# Antibody mutations against a quinoa RNase H-like domain

An exposed tyrosine sits among the strands of this site, near a loop with acidic and polar side chains. The target is a reverse transcriptase RNase H-like domain-containing protein from Chenopodium quinoa, and the binder is an antibody Fv. All structures and binding effects here are computed, and none has been tested experimentally.

Target: MTPPLLSKTADGKSLQLYLAVSTQAVSAVLAREAESQQLPVYYISKTLLSVETRYSSLEKLVLALVVASRKIRHYFETHPIVVKTNYSVKVVLRRPELTG

Starting Fv: VH: DVQLQESGPSLVKPSQTLSLTCSVTGDSITSTSWSWIRKFPGNRLEYMGYVRRSGGARYNPSLKSRISITRDTSKNQYYLDLNSVTTEDTATYYCANGNLEYWGQGTLVTVSA VL: DIVLTQSPATLSVTPGNSVSLSCRASQSEGVVPHWYQQKSHESPRLLIKYAFVLESGIPSRFSGSGSGTDFTLSINSVETEDFGMYFCQQSNERSTTFGGGTKLEIK

Here is the predicted structure of the unmutated complex.
Amino acid sequence: MTPPLLSKTADGKSLQLYLAVSTQAVSAVLAREAESQQLPVYYISKTLLSVETRYSSLEKLVLALVVASRKIRHYFETHPIVVKTNYSVKVVLRRPELTG
Amino acid sequence: DVQLQESGPSLVKPSQTLSLTCSVTGDSITSTSWSWIRKFPGNRLEYMGYVRRSGGARYNPSLKSRISITRDTSKNQYYLDLNSVTTEDTATYYCANGNLEYWGQGTLVTVSA
Amino acid sequence: DIVLTQSPATLSVTPGNSVSLSCRASQSEGVVPHWYQQKSHESPRLLIKYAFVLESGIPSRFSGSGSGTDFTLSINSVETEDFGMYFCQQSNERSTTFGGGTKLEIK
């Protein structure tokens, strides 16, 4: 089930995708910058399958990104997405990069 | 490292204007938005409003007739003015950035006759 | 306006035990709350952004979960420095509001 749209975006503006992992779930939050504040646009949370709970944190982060890219594909198609994570890896993603 | 510090009087008489200054270091006041929040006795937090990156302000509707938030980019400071105070405005006042990630240490303002 | 209701108002715990703090929103639309800790004589400290995302420098014993109108802050193996007030906060296009807080105290 897709969560409801939390706030609206303007096409072409950069969005931030925050990734969070735990032992039991992966989550992603898409945010935009409004005039005054960062506001949530959309979020996804997935309870991990038994096999997936044994993934490393990096593997869970990749899973979160894949799940997010599929659920919110239209935002990736119309906006540059800056991925935010507490790992040292920072990736700015655009539509072609997400189809891989 | 962004730092915020509130300054102003700790005691204000009813019907007067409460005026506070927030001094910002480690970032330009024009880089983002900046907020005022207050905490009442009994631990209730209230968001008061903010000044935008562009310089305009928005206010909590409950305060709109009494509140003004302004800034001075040359001093890297922004300000809270709250008019016609009553004892119910007694609170600890905080300045913070727009996303509420960095907060000042807070200043207690008591309103009493 | 969106009301955030936190429960319980006070939670007593022995260090080493785990706890869960509740934040319930009056509506689901536009709400993905953040969590703050405030110790005595200190300013609020951001713990968890967007319900789920642990802020840099915050210990991993803190985590957030939830969906819809119901959100939870969990603290695994509470340490003595964790006692204090906890607030949830939301911002949407119309307003910014805080929950009433949960006081975490030693049992």

Numbering is sequential along each chain. Each mutant is made from, and compared with, the baseline: the best design so far.

## 1. Light-chain V53->Y + S91->T

Is this pair positive, negative or null for predicted affinity?

Result: Positive, most likely. In CDR-L2, the valine touches target Y18, while the larger tyrosine also reaches K84 and T85 and hydrogen-bonds to the T85 backbone. In CDR-L3, threonine rests against target L39, which serine only grazes. Either could contribute, and both enter the baseline.

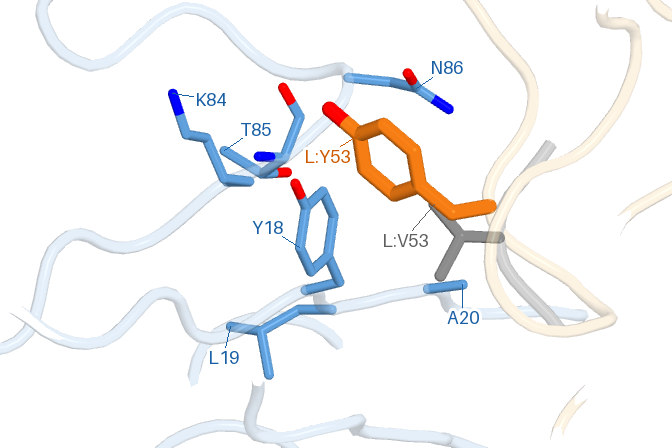
Light-chain V53->Y near target Y18, K84 and T85, with the old side chain gray, the new one orange and target residues blue. Dashes in these pictures mark polar contacts in a single prediction; some don't hold up in repeat predictions, and the text doesn't count them.

## 2. Light-chain Y53->V + N92->S

With these swaps, is the binder expected to hold on differently?

Result: Not really, so the baseline stays. Valine gives up the contacts with target K84 and T85, and CDR-L3 position 92 only brushes L39 either way. The tyrosine's extra contacts may therefore matter less than they appear to.

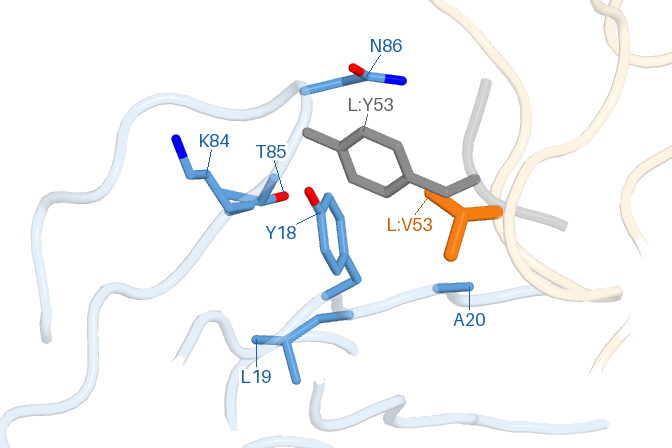
Light-chain Y53->V near target Y18, K84 and T85.

## 3. Light-chain Y53->S + L54->T

Is predicted binding increased, decreased or unchanged?

Result: Essentially unchanged, and neither mutation is kept. Serine loses the ring's contacts and merely skims target Y18, L19 and A20. Position 54 stays marginal to target N86. Again, the tyrosine seems dispensable.

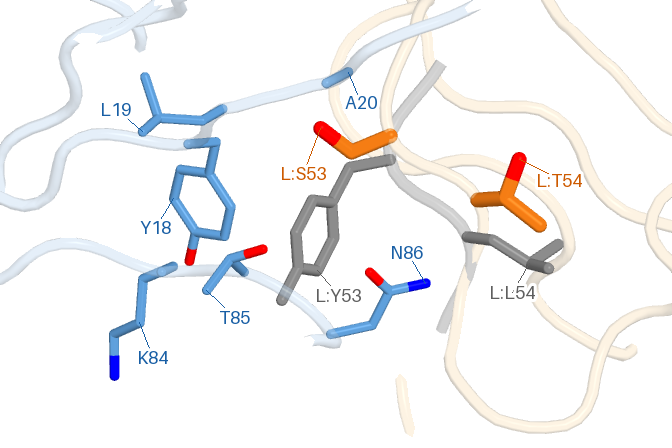
Light-chain Y53->S + L54->T near target Y18, T85 and N86.

## 4. Heavy-chain N99->F

How does this CDR-H3 mutation rate for predicted affinity?

Result: Positive, most likely, and it joins the baseline. Asparagine hydrogen-bonds to the backbone of target Q38, whereas phenylalanine lies against E33, E35, S36 and Q38. Light-chain Y50 gains a hydrogen bond to E33, while heavy-chain R52 loses its salt bridge to E35. Polar side chains have nonpolar carbon stems, and covering these with a ring plausibly outweighs the lost bonds.

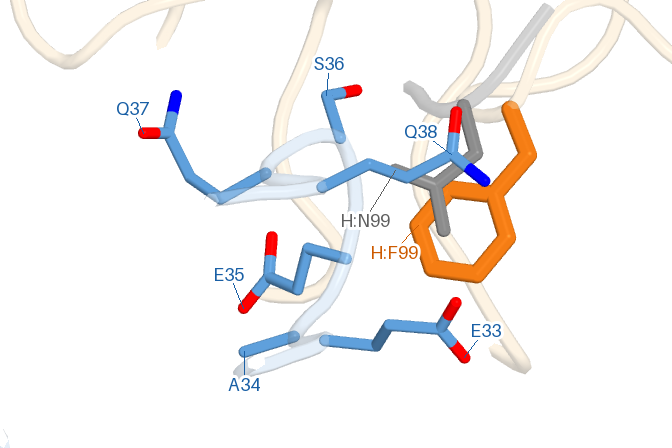
Heavy-chain N99->F beside target E33, E35, S36 and Q38.

## 5. Heavy-chain T32->R

Does this CDR-H1 swap alter the modelled grip?

Result: Not really, and it is dropped. Threonine grazes target E35, and arginine finds no lasting partner. An opposite charge nearby does not guarantee a salt bridge.

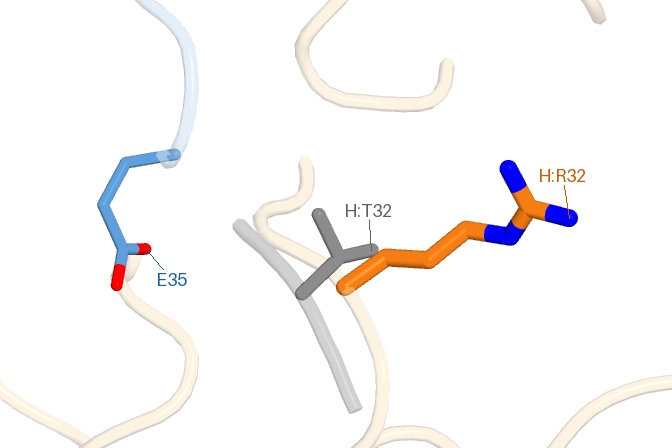
Heavy-chain T32->R near target E35.

## 6. Heavy-chain F99->K + light-chain Y53->M

Does computed binding rise, fall or stay level?

Result: It falls sharply, so the baseline stands. Of the phenylalanine's target partners, lysine keeps only Q38 and forms no salt bridge with the glutamates. Methionine touches target Y18 and A20 but misses K84 and T85. Since earlier replacements of light-chain Y53 are tolerated, losing F99 is the likelier cause, though the two are not separated.

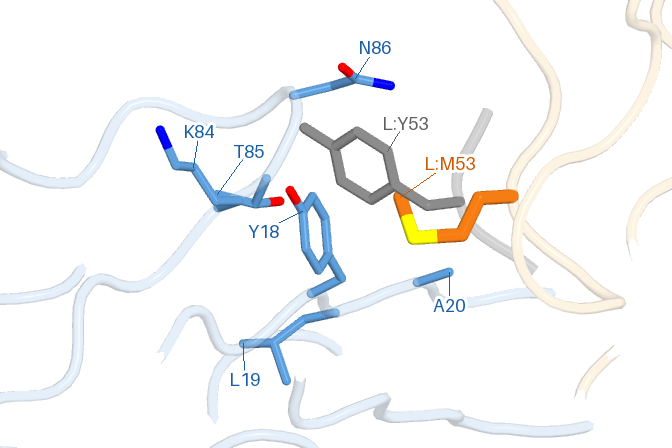
Light-chain Y53->M near target Y18, A20, K84 and T85.

## 7. Heavy-chain T32->A

Is this positive, negative or null for expected affinity?

Result: Null, most likely, and threonine stays. Alanine loses only a glancing touch on target E35. With large and small replacements both neutral, this position appears peripheral.

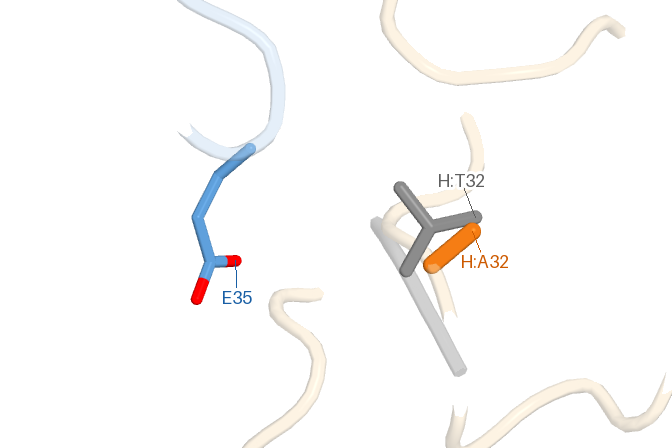
Heavy-chain T32->A near target E35.

## 8. Heavy-chain Y50->F + light-chain Y50->V

Is this mutant predicted to hold the target any differently?

Result: Yes, far more weakly, and it is discarded. In CDR-H2, phenylalanine loses the tyrosine's contact with target S36. In CDR-L2, tyrosine spans target Y18, V29, A31, E33 and Q38 and hydrogen-bonds to E33, while valine reaches just Y18 and V29. That shrunken footprint is a plausible cause, but either mutation could contribute.

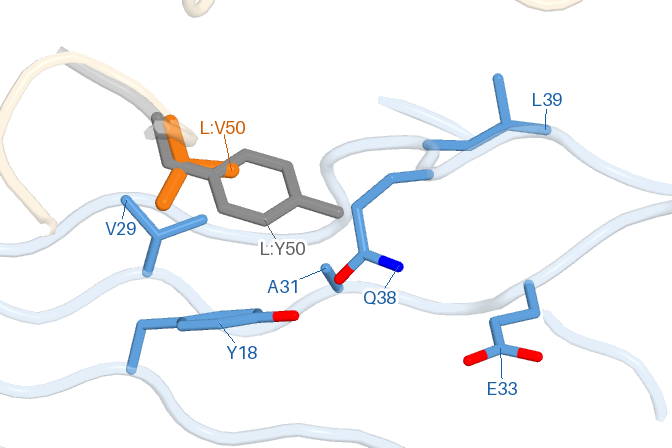
Light-chain Y50->V among target Y18, V29, A31, E33 and Q38.

## 9. Heavy-chain R52->S + light-chain Y50->R

Is modelled binding increased, decreased or unchanged?

Result: Decreased, so neither is kept. CDR-H2 position 52 has little contact with target E35 before or after. Light-chain R50 retains target Y18 and V29 and hydrogen-bonds to Q38, but loses A31 and E33. A flexible, charged side chain probably covers this partly hydrophobic patch less well than a ring, although the mutation is not isolated.

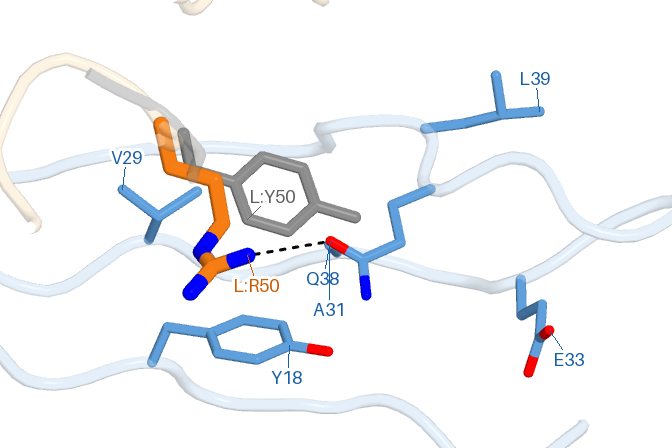
Light-chain Y50->R among target Y18, V29, E33 and Q38.

## 10. Light-chain G30->M + N92->R

How does this pair rate for computed affinity?

Result: Positive, most likely, and both are carried forward. In CDR-L1, glycine hardly meets target P40, while methionine settles against P40 and V41. Position 92 remains marginal, with arginine skimming L39 and P40. Light-chain Y50 also gains contact with P40. Added hydrophobic contact is a reasonable explanation, but neither mutation is tested alone.

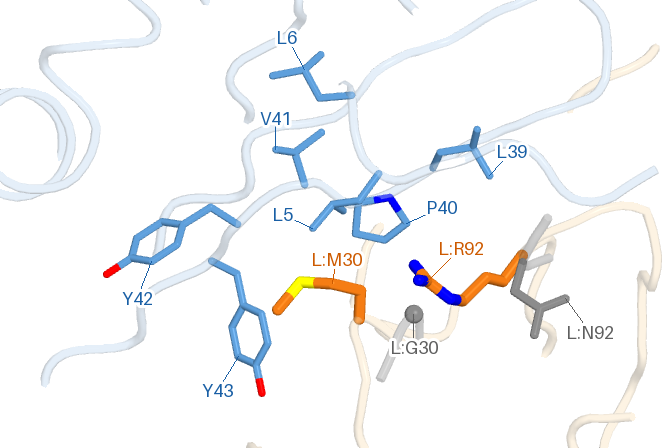
Light-chain G30->M + N92->R near target L39, P40 and V41.

## 11. Heavy-chain T32->R + light-chain V32->L

Do these swaps change the expected hold?

Result: Not really, and the baseline remains. Heavy-chain position 32 stays clear of the target. In CDR-L1, leucine keeps valine's contacts with target P40 and Y43 and adds V29.

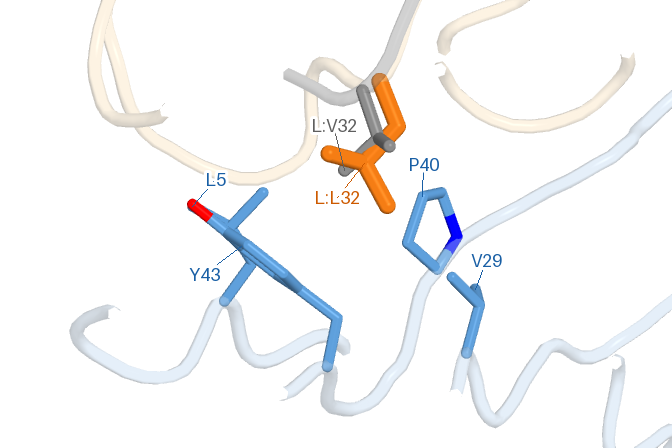
Light-chain V32->L beside target V29, P40 and Y43.

## 12. Light-chain V32->L

Alone, does this raise, lower or preserve predicted binding?

Result: It preserves it, and valine stays. Leucine again adds target V29 to P40 and Y43. Either branched hydrophobic side chain seems sufficient here.

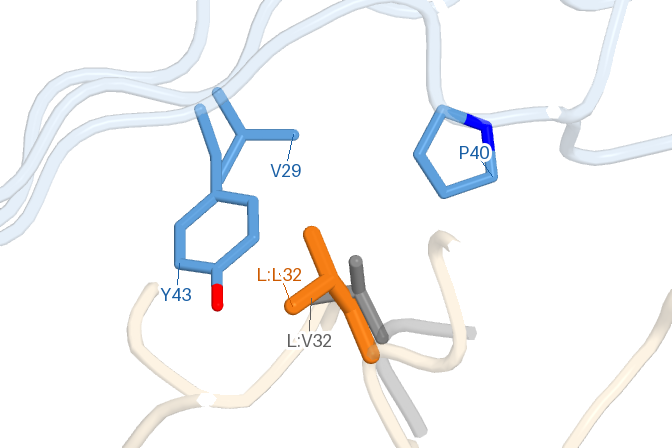
Light-chain V32->L with target V29, P40 and Y43.

## 13. Light-chain Y53->E + T91->L

Is this pair positive, negative or null for modelled affinity?

Result: Strongly negative, most likely, and it is rejected. In the baseline, Y53 contacts target Y18, L19, K84 and T85 and hydrogen-bonds to T85 and N86, while T91 lightly borders S36 through L39. The mutant has no reliable modelled placement, so its contacts cannot explain the result. An ill-placed charge at 53 or crowding at 91 are only guesses.

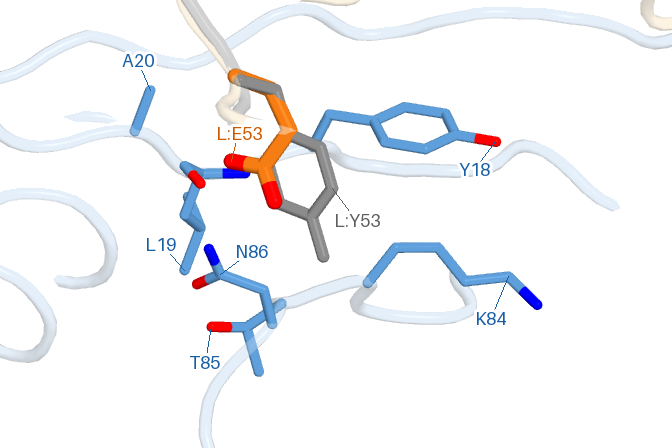
Light-chain Y53->E near target Y18, K84, T85 and N86.

## 14. Heavy-chain G56->N

Does this CDR-H2 swap shift the predicted grip?

Result: Not really, so glycine stays. Neither residue engages the target consistently. Hydrogen bonds from heavy-chain S33 to target S36 and from light-chain Y53 to target N86 disappear at no evident cost.

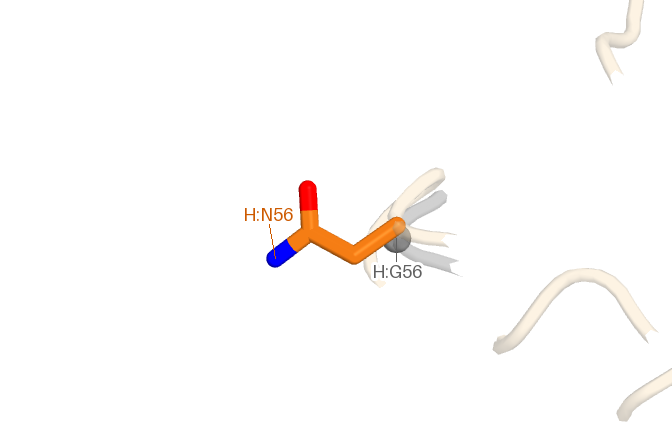
Heavy-chain G56->N, with no target residue close enough to draw.

## 15. Heavy-chain R53->S

Is expected binding increased, decreased or unchanged?

Result: About unchanged, and arginine stays. This CDR-H2 position keeps its backbone hydrogen bond to target E35, and serine trades arginine's packing there for another hydrogen bond. The positive charge appears unnecessary.

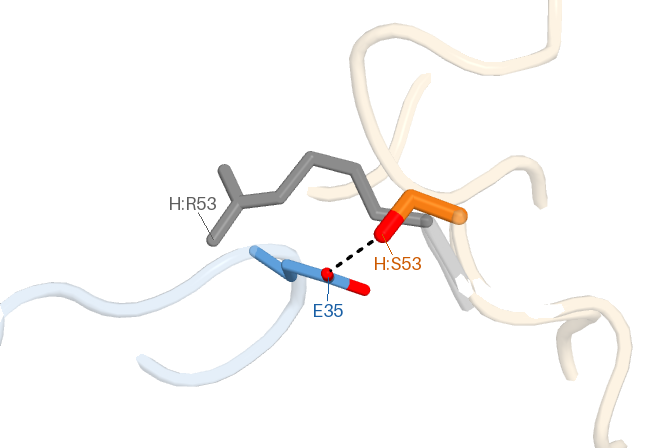
Heavy-chain R53->S beside target E35.

## What the predictions favor

The best design is mutant 10, carrying heavy-chain N99->F and light-chain G30->M + V53->Y + S91->T + N92->R. It is predicted to bind far better than the start, with a confidently modelled interface.

Final Fv: VH: DVQLQESGPSLVKPSQTLSLTCSVTGDSITSTSWSWIRKFPGNRLEYMGYVRRSGGARYNPSLKSRISITRDTSKNQYYLDLNSVTTEDTATYYCANGFLEYWGQGTLVTVSA VL: DIVLTQSPATLSVTPGNSVSLSCRASQSEMVVPHWYQQKSHESPRLLIKYAFYLESGIPSRFSGSGSGTDFTLSINSVETEDFGMYFCQQTRERSTTFGGGTKLEIK

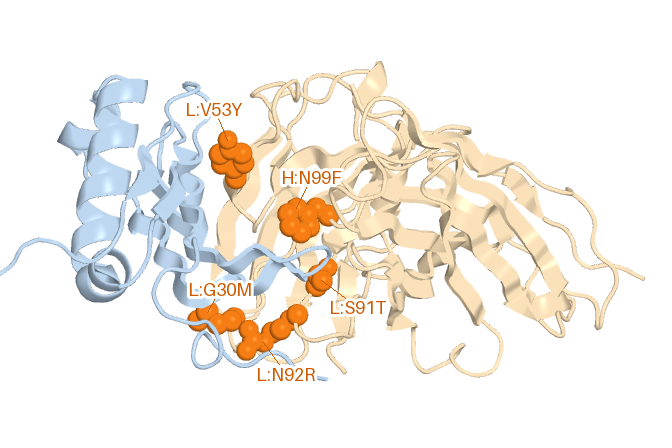
The final complex, with the target pale blue, the binder pale orange and side chains that differ from the start as orange spheres.

The predictions favor aromatic coverage: phenylalanine at heavy-chain 99 against target E33, E35, S36 and Q38, and probably tyrosine at light-chain 50 across Y18, V29, A31 and E33. Around target P40, V41 and Y43, they favor hydrophobic side chains, such as light-chain M30 and valine or leucine at 32. Light-chain F52 also covers V29 and Y43 but is never varied. Light-chain 53 tolerates tyrosine, valine or serine, and the heavy-chain changes at 32, 53 and 56 make little difference.

The models argue against replacing the rings at heavy-chain 99 or light-chain 50 with small or charged residues, and against combining light-chain E53 with L91. Despite the target's glutamates, they give no support to adding positive charge beside them.